The target is a VapC family toxin of a type II toxin-antitoxin system, from Roseobacteraceae.

Target sequence: MKPVVLDTNALAMVLTDDRRLPDEIRTTISNAPRTSISAISFYEIGQKVRLGKWDAMAKFAPDLVEIVVADGFDLISLSPDQAVRASLLEWSHRDPFDRMIAAVAIGENAHLASSDAAFDELKDVTRVWA

Starting antibody Fv, numbered sequentially along each chain: VH: EVQLVESGGGLVQPGGSLRLSCAASGFDVESNYMHWVRQAPGKGLEWVGWIFTGADSTDYADSVKGRFTISADTSKNTAYLQMNSLRAEDTAVYYCARGRRVLLYWGQGTLVTVSS VL: DIQMTQSPSSLSASVGDRVTITCRASQDVKRFRAWYQQKPGKAPKLLIYSTHILFSGVPSRFSGSGSGTDFTLTISSLQPEDFATYYCQQNFKIPPTFGQGTKVEIK

Computed backbone of the complex, before any changes:
Amino acid sequence: MKPVVLDTNALAMVLTDDRRLPDEIRTTISNAPRTSISAISFYEIGQKVRLGKWDAMAKFAPDLVEIVVADGFDLISLSPDQAVRASLLEWSHRDPFDRMIAAVAIGENAHLASSDAAFDELKDVTRVWA
Amino acid sequence: EVQLVESGGGLVQPGGSLRLSCAASGFDVESNYMHWVRQAPGKGLEWVGWIFTGADSTDYADSVKGRFTISADTSKNTAYLQMNSLRAEDTAVYYCARGRRVLLYWGQGTLVTVSS
Amino acid sequence: DIQMTQSPSSLSASVGDRVTITCRASQDVKRFRAWYQQKPGKAPKLLIYSTHILFSGVPSRFSGSGSGTDFTLTISSLQPEDFATYYCQQNFKIPPTFGQGTKVEIK
């Protein structure tokens, strides 16, 4: 069974106990030998909270790193090589957060838990969602 | 700096009641699961229960269910353990801990002795 | 409830020794395995979570591994501050449960 990297929205659904997170994905996350969160997701949450664009996450943002650790996630830095790989992905999707998360998932040889079907365009990414 | 300070322990008779407090600083109680774990003298650790006020959610060990209630006051950044119908087997050091699945930081503990 | 059985219940070791503590769960607990250190009169401290991940500030001489029902804590070179009682925990299912503890004493 492969490790799993969550994208930012999937992480938010876990932390808020959001009903939109499918039970099959909850099971996949629980069964994975390792579940990981990219450093990029922390920046994305903090930025969107600061800009007033993600009120549901505002209560988590000040202590986000420790809250994510407390839920048993491994934390993955973004290396310079992964940043370059993300920028150069042959992918029409422009969102730099998604590109960097994809590069991290590829580098970890992990499944990506994401509701965003745009990731299905990447040959080297295996997206899982119910 | 993360700190948790338990208080309210003491000597109480069987059938009595006692309320423990866990004052937290360095983080918000509202965004965390606040756990209670107890340790009988010379024994191991036993989970008592938790509260997550962000979702109005609590859960308890079967050994205390119906007798103990966990609550929190987010304005005081404090969690509480209300213990009713106390029994001799409830004698333990009671710790509060900050976490979710994993218990990251623990308080120093407060001793509850249930004895005639 | 998931029962957690630690072995040994105690051990004596010298500074510099490699120490291994074993825990067995009554069922597979997936990655949800943690280790805590407790010194006399003190609260437990988290060492390892999700089987192998070191908590912030924990020295690299500590490591965790395991699969299925069996998992271990290893201290590669025991230091004077490592003499303590160690507890394993599963946090897969409610109630989270702990092993009985392993006391590591100076030889």
């Amino acid at each position: 069974m492969k490790p799993v990297v969550l994208d930012t929205n999937a992480l938010a659904m876990v932390l808020t106990d959001d009903r939109r997170l499918p039970d099959e994905i909850r099971t996949t996350i629980s069964n994975a030998p390792r579940t990981s969160i990219s450093a990029i997701s922390f920046y994305e949450i903090g930025q969107k909270v600061r800009l007033g664009k993600w009120d549901a996450m505002a209560k988590f943002a000040p202590d986000l790193v420790e809250i994510v650790v407390a839920d048993g996630f491994d934390l993955i830095s973004l290396s310079p090589d992964q940043a370059v790989r993300a920028s150069l992905l042959e992918w029409s999707h422009r969102d730099p957060f998604d590109r960097m998360i994809a590069a991290v998932a590829i580098g970890e040889n992990a499944h990506l838990a994401s509701s965003d079907a745009a990731f299905d365009e990447l040959k080297d990414v295996t997206r899982v969602w119910a | 700096e993360v700190q948790l300070v338990e208080s309210g322990g003491g000597l109480v008779q069987p059938g009595g009641s006692l309320r423990l407090s866990c004052a937290a600083s360095g983080f918000d109680v509202e965004s965390n699961y606040m756990h209670w774990v107890r340790q009988a003298p010379g024994k191991g650790l036993e989970w008592v229960g938790w509260i997550f006020t962000g979702a109005d959610s609590t859960d308890y060990a079967d050994s205390v269910k119906g007798r103990f209630t966990i609550s929190a006051d987010t304005s005081k950044n404090t969690a509480y353990l209300q213990m009713n119908s106390l029994r001799a087997e409830d004698t333990a050091v009671y710790y509060c801990a900050r976490g979710r699945r994993v218990l990251l930081y623990w308080g120093q503990g407060t001793l509850v002795t249930v004895s005639s | 409830d998931i029962q957690m059985t630690q072995s040994p219940s105690s051990l004596s070791a010298s500074v510099g020794d490699r120490v291994t503590i074993t825990c067995r769960a009554s069922q597979d607990v997936k990655r949800f395995r943690a280790w805590y250190q407790q010194k006399p009169g003190k609260a437990p401290k988290l060492l390892i979570y999700s089987t192998h991940i070191l908590f912030s500030g924990v020295p690299s001489r500590f490591s965790g591994s395991g699969s299925g029902t069996d998992f271990t804590l290893t201290i590669s070179s025991l230091q004077p501050e490592d003499f303590a009682t160690y507890y394993c925990q599963q946090n897969f299912k409610i109630p989270p449960t702990f092993g009985q503890g392993t006391k590591v004493e100076i030889k």

All structures and outcomes here are computed predictions, not laboratory measurements.

In round 1, heavy Ser31Pro scored above the starting design and was kept. In CDR-H1, serine had touched only the target's Phe60, whereas proline also reached Lys59 and Ile67. Heavy Glu30 gained a salt bridge to Lys59, and heavy Asp28 lost a backbone hydrogen bond to the target's Asp63 but also escaped its like charge. A nonpolar ring and better charge pairing probably both helped.

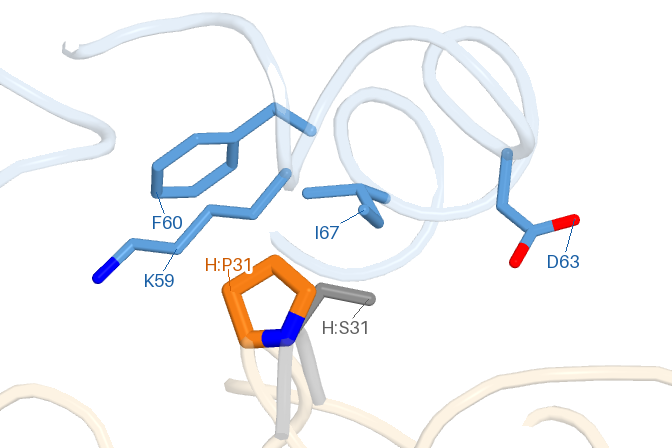
Heavy Ser31Pro, with the old side chain in gray, the new one in orange, and target Lys59, Phe60, Asp63 and Ile67 in blue. Each close-up shows one of several predicted models, with close polar atoms joined by dashes; the text counts only contacts that most of the models share.

Round 2, heavy Val102Asn, scored level with the best design so far and was dropped. This CDR-H3 residue kept its packing and backbone-to-backbone hydrogen bond with the target's Ala70, and asparagine added a side-chain bond to that backbone. The new bond may only have repaid the cost of taking an amide out of water.

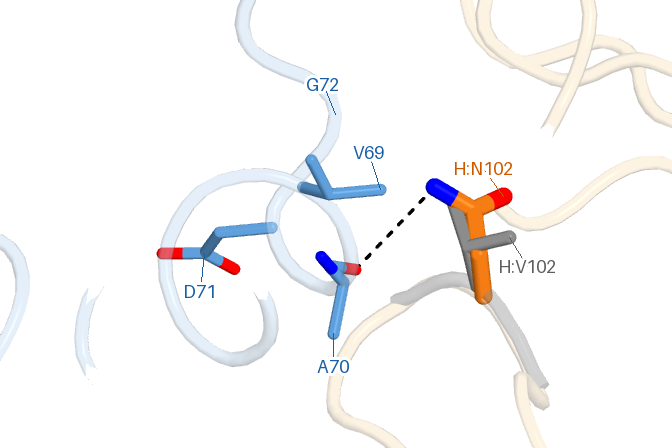
Heavy Val102Asn with target Val69, Ala70, Asp71 and Gly72.

Light Tyr49Phe, in round 3, made no difference in silico and was set aside. This framework position lost its hydrogen bond to the backbone of the target's Phe73 but still lay against Val69 and Gly72, so the hydroxyl seemed dispensable.

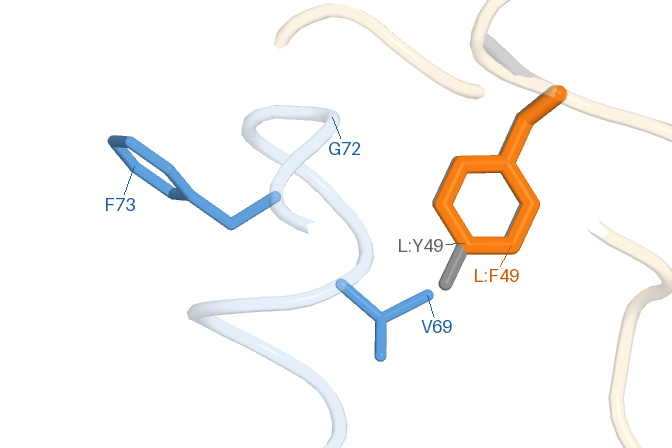
Light Tyr49Phe with target Val69, Gly72 and Phe73.

With light His52Val in round 4, predicted binding was unchanged, and histidine stayed. It had no lasting target contact from its place in CDR-L2, and valine only grazed the target's Arg34. Heavy Tyr105 lost its packing against target Glu66 at no evident cost.

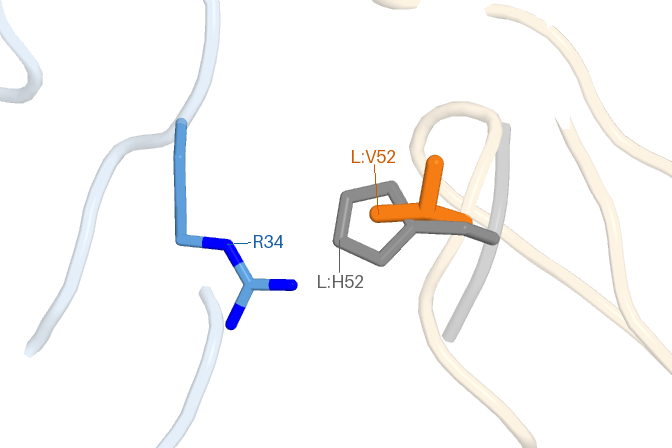
Light His52Val with target Arg34.

Round 5 brought light Phe32Trp, which was predicted to stabilize the complex and was carried forward. Phenylalanine in CDR-L1 had simply rested against the target's Ser30. Tryptophan hydrogen-bonded to that residue's backbone and reached Asp71 and Gly72, while light Arg31 gained contacts with target Ser30, Ala32 and Pro33. The indole likely helped by combining a broader face with an NH donor, which phenylalanine lacks.

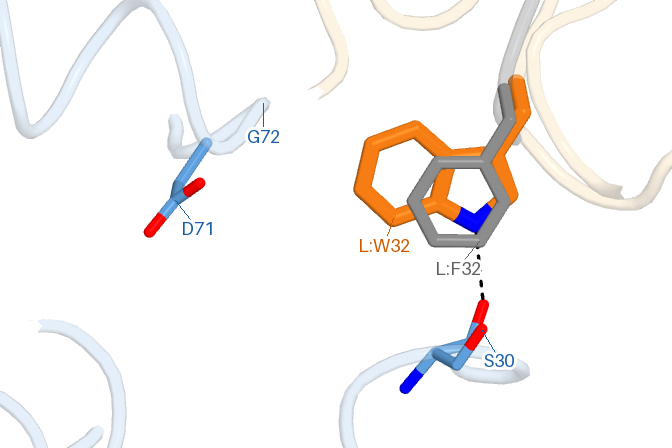
Light Phe32Trp with target Ser30, Asp71 and Gly72.

In round 6, light Phe92Tyr scored about the same as the best design so far and was not kept. A glancing CDR-L3 contact became a hydrogen bond to the target's Asn31, and light Trp32 gained one to Ser30. Possibly offsetting these, heavy Pro31 lost touch with target Lys59, and light Arg31 lost its bond to the Ala32 backbone.

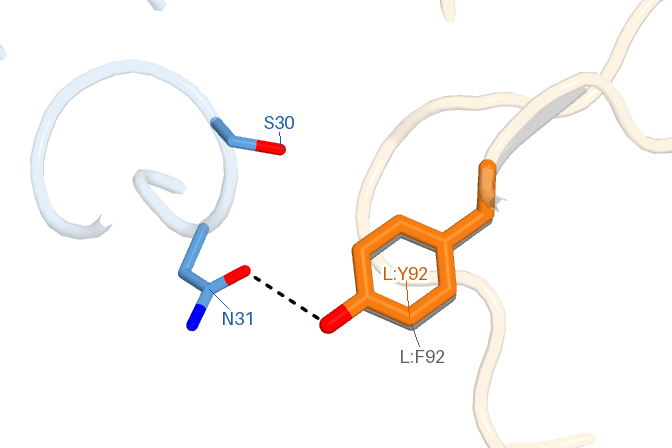
Light Phe92Tyr with target Ser30 and Asn31.

Heavy Val102Asn returned in round 7, now alongside light Trp32, and was again neutral in silico, so valine remained. This time the amide bonded to the backbone of the target's Val69. The main-chain bond to Ala70 persisted, which may explain why either side chain served.

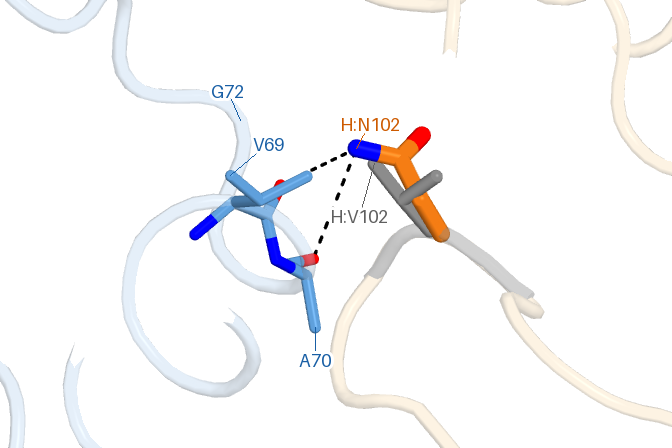
Heavy Val102Asn with target Val69, Ala70 and Gly72.

Round 8 combined heavy Gly54Tyr/heavy Val102Asn/light Arg31His, and it outperformed the best design so far in silico, so all three were kept. In CDR-H2, where glycine had made no lasting contact, tyrosine lay against the target's Thr16 and Phe60 and hydrogen-bonded to the Ala56 backbone. Heavy Asn102 held on to target Ala70. Light His31 gave up arginine's hydrogen bonds to target Ile29, Ser30, Ala32 and Thr35, settling against Pro33 and Arg34. Elsewhere, heavy Arg98 gained a salt bridge to Asp63, and light Trp32 shifted its packing from Asp71 and Gly72 to Ser30.

The added aromatic surface is a plausible source of the gain, since Asn102 alone had been neutral, but the tyrosine and histidine were never tested separately.

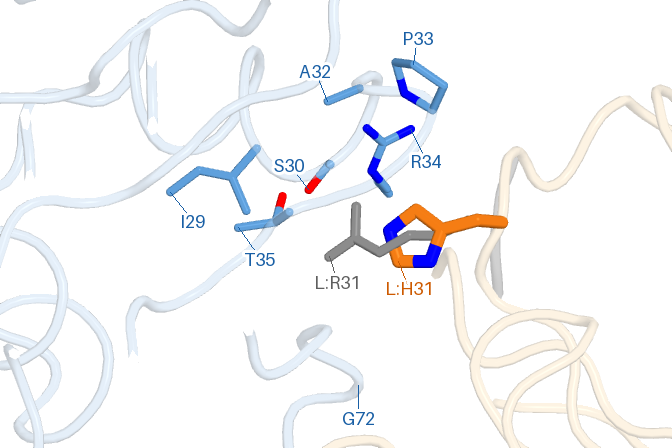
Light Arg31His with target Ile29, Ser30, Ala32, Pro33, Arg34, Thr35 and Gly72.

In round 9, heavy Arg98Tyr/heavy Leu104Ile/light His31Asp was predicted to bind far worse and was rejected. Tyrosine could not replace the CDR-H3 arginine's salt bridges to the target's Asp63 and Glu66. Heavy Ile104 no longer reached Val69, light Asp31 lost Arg34, and heavy Tyr54 and Tyr105 lost their hydrogen bonds to the target. Removing a positive charge from an acidic patch is a likely cause, though the three replacements could not be disentangled.

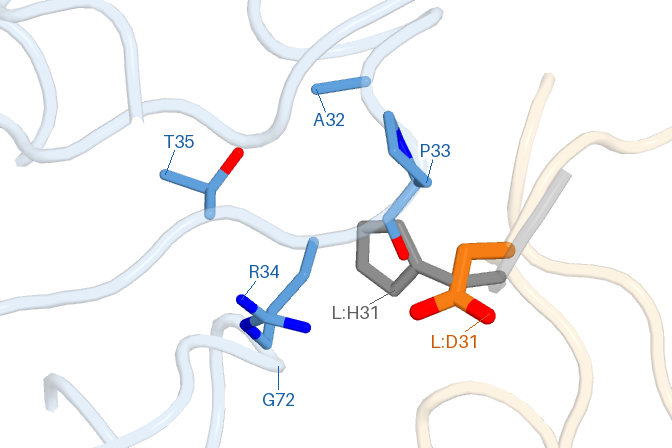
Light His31Asp with target Ala32, Pro33, Arg34, Thr35 and Gly72.

Heavy Gly99Lys, round 10, scored far below the best design so far and was discarded. Glycine had only brushed the target's Ala70, and the variant could not be placed reliably on the target, leaving no new contacts to interpret. Perhaps CDR-H3 has no room for a long side chain here, or needs glycine's backbone freedom.

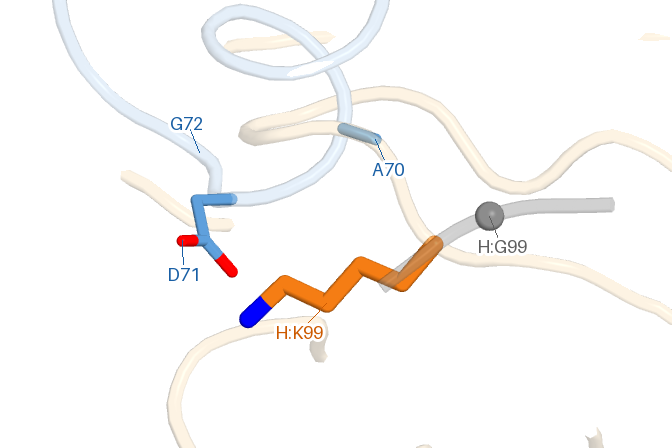
Heavy Gly99Lys laid onto the earlier design's pose, with target Ala70, Asp71 and Gly72.

Round 11, heavy Arg101Lys, left the complex's predicted stability about where it was, and arginine stayed. Lysine lost the hydrogen bond to the target's Ser30 but preserved the positive charge and the main-chain bond to Ala70, suggesting that the Ser30 bond mattered little.

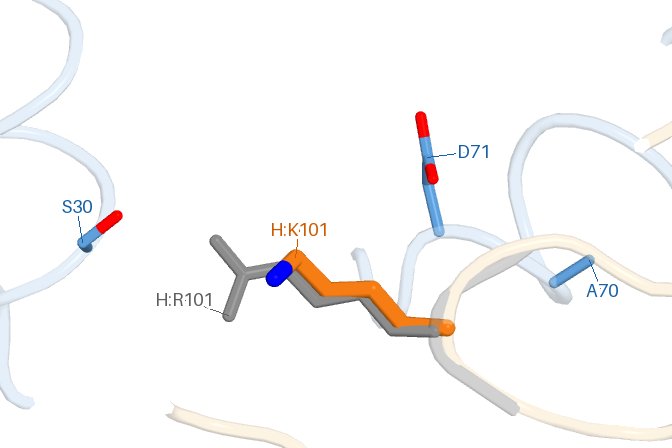
Heavy Arg101Lys with target Ser30, Ala70 and Asp71.

In round 12, heavy Arg98Leu was predicted to destabilize the complex and was dropped. The salt bridges to the target's Asp63 and Glu66 vanished, and leucine found no lasting partner. Heavy Phe27 made new contact with both acids, but heavy Asp28 again sat near the like charge of Asp63. As a lone replacement, this supported the inference from round 9 that the patch favors a positive charge.

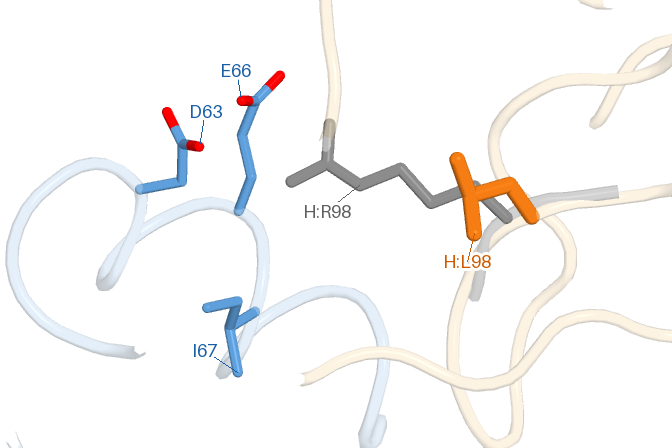
Heavy Arg98Leu with target Asp63, Glu66 and Ile67.

Heavy Ala55Leu roughly tied with the best design so far in round 13 and was not adopted. The longer CDR-H2 side chain made fuller contact with the target's Asp17, but a carboxylate offers leucine little. Heavy Pro31 and Phe52 also lost contact with target Ile67 and Phe60, respectively.

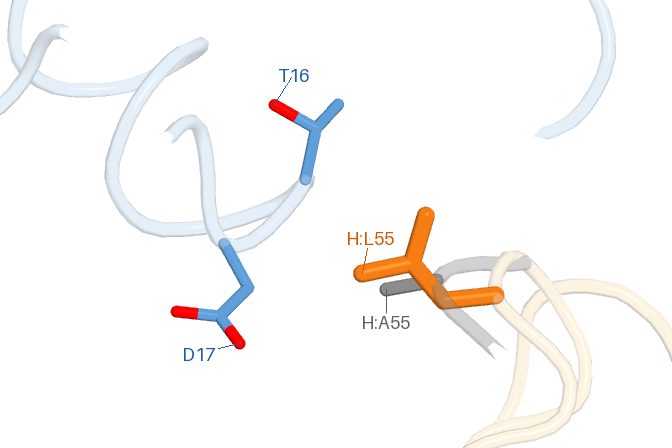
Heavy Ala55Leu with target Thr16 and Asp17.

Round 14, light Tyr49Ile, was predicted to bind about as well and was left out. Isoleucine only skimmed the target's Val69 and Gly72, while light Ser50 regained a hydrogen bond to the Gly72 backbone. Even the ring at this position appeared optional.

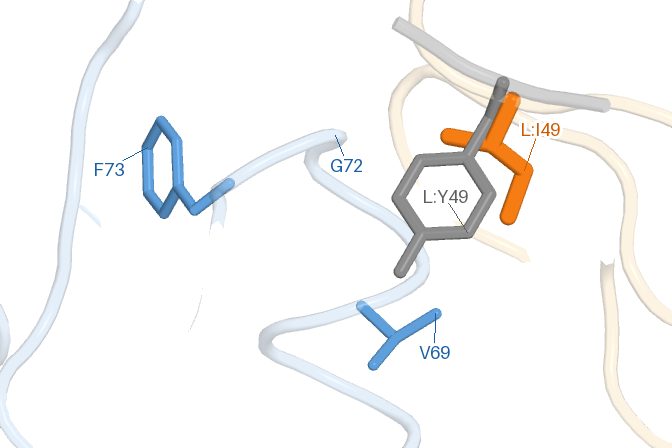
Light Tyr49Ile with target Val69, Gly72 and Phe73.

Light Ile53Thr, in round 15, likewise scored no differently, so isoleucine remained in CDR-L2. Threonine largely gave up the contact with the target's Asp74, and light Ser50 again bonded to Gly72. Nonpolar packing against an acid had probably been worth little.

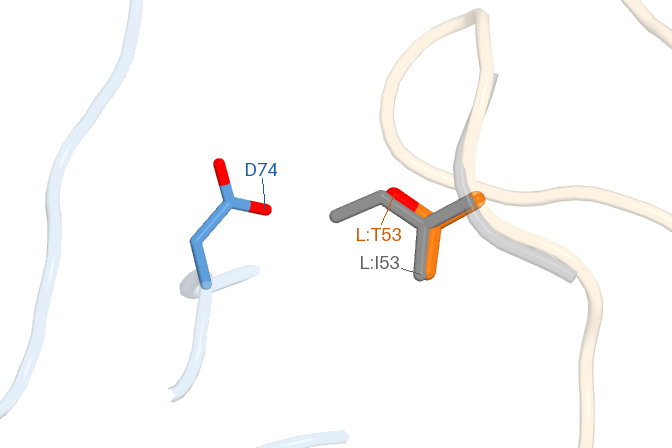
Light Ile53Thr with target Asp74.

In round 16, heavy Asn32Phe/heavy Leu104Met/light Lys30Gln underperformed in silico and was rejected. Heavy Met104 kept leucine's contacts with the target's Glu66, Val69 and Ala70, and light Gln30 stayed against Asn31. In CDR-H1, where asparagine had only grazed target Ile67, phenylalanine pressed against Asp63, Glu66 and Ile67. The salt bridges from heavy Glu30 to Lys59 and heavy Arg98 to Asp63 were lost. The ring may have crowded these charged pairs, but no variant isolated it.

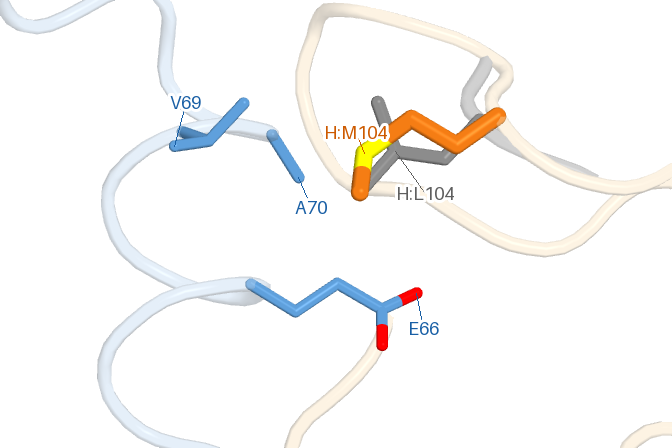
Heavy Leu104Met with target Glu66, Val69 and Ala70.

With heavy Glu30Arg/heavy Arg100His/light Tyr49Leu in round 17, the design was predicted to bind much worse, and none was kept. The charge reversal at heavy 30 removed the salt bridge to the target's Lys59. In CDR-H3, heavy Arg100 had hydrogen-bonded to the target's Leu15 backbone, lain along Leu15, Ile67, Ala70 and Asp71, and formed a salt bridge with Asp71. The shorter, mostly neutral histidine retained only packing against Ala70 and Asp71. Light Leu49 kept Val69 but lost Gly72. Since light 49 had tolerated other replacements, the heavy-chain changes were the likelier causes.

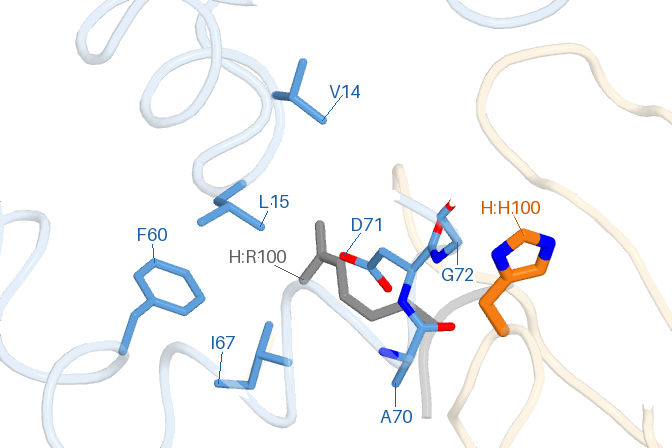
Heavy Arg100His with target Val14, Leu15, Phe60, Ile67, Ala70, Asp71 and Gly72.

The best design overall came from round 8 and carried heavy Ser31Pro/Gly54Tyr/Val102Asn and light Arg31His/Phe32Trp. It scored far above the start, with a confidently predicted interface.

Final sequence: VH: EVQLVESGGGLVQPGGSLRLSCAASGFDVEPNYMHWVRQAPGKGLEWVGWIFTYADSTDYADSVKGRFTISADTSKNTAYLQMNSLRAEDTAVYYCARGRRNLLYWGQGTLVTVSS VL: DIQMTQSPSSLSASVGDRVTITCRASQDVKHWRAWYQQKPGKAPKLLIYSTHILFSGVPSRFSGSGSGTDFTLTISSLQPEDFATYYCQQNFKIPPTFGQGTKVEIK

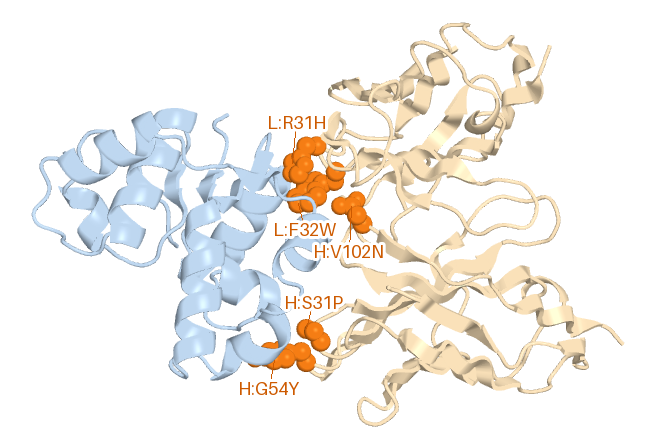
The final complex, with the target in pale blue, the binder in pale orange, and side chains that differ from the start as orange spheres.

The predictions favor a binder that meets the target's acidic Asp63, Glu66 and Asp71 with long, positive side chains. The evidence is clearest for heavy Arg98, while heavy Arg100, like the acidic heavy Glu30 opposite Lys59, was changed only in combination. They also favor a small heavy Gly99 and main-chain bonds from heavy 101 and 102 to the target's Ala70, with some freedom in those side chains.

Around the target's Phe60, the predictions favor rings: proline at heavy 31 and probably tyrosine at heavy 54, beside heavy Phe52. Near target Ser30, they favor tryptophan at light 32, a broad aromatic that can also donate a hydrogen bond. Light 49, 52, 53 and 92 and heavy 55 tolerated the single replacements tried, and extra hydrogen bonds alone did not reliably help. The changes to avoid are removing the interface salt bridges, putting a long side chain at heavy 99 and, less certainly, adding bulk at heavy 32 beside the acidic patch.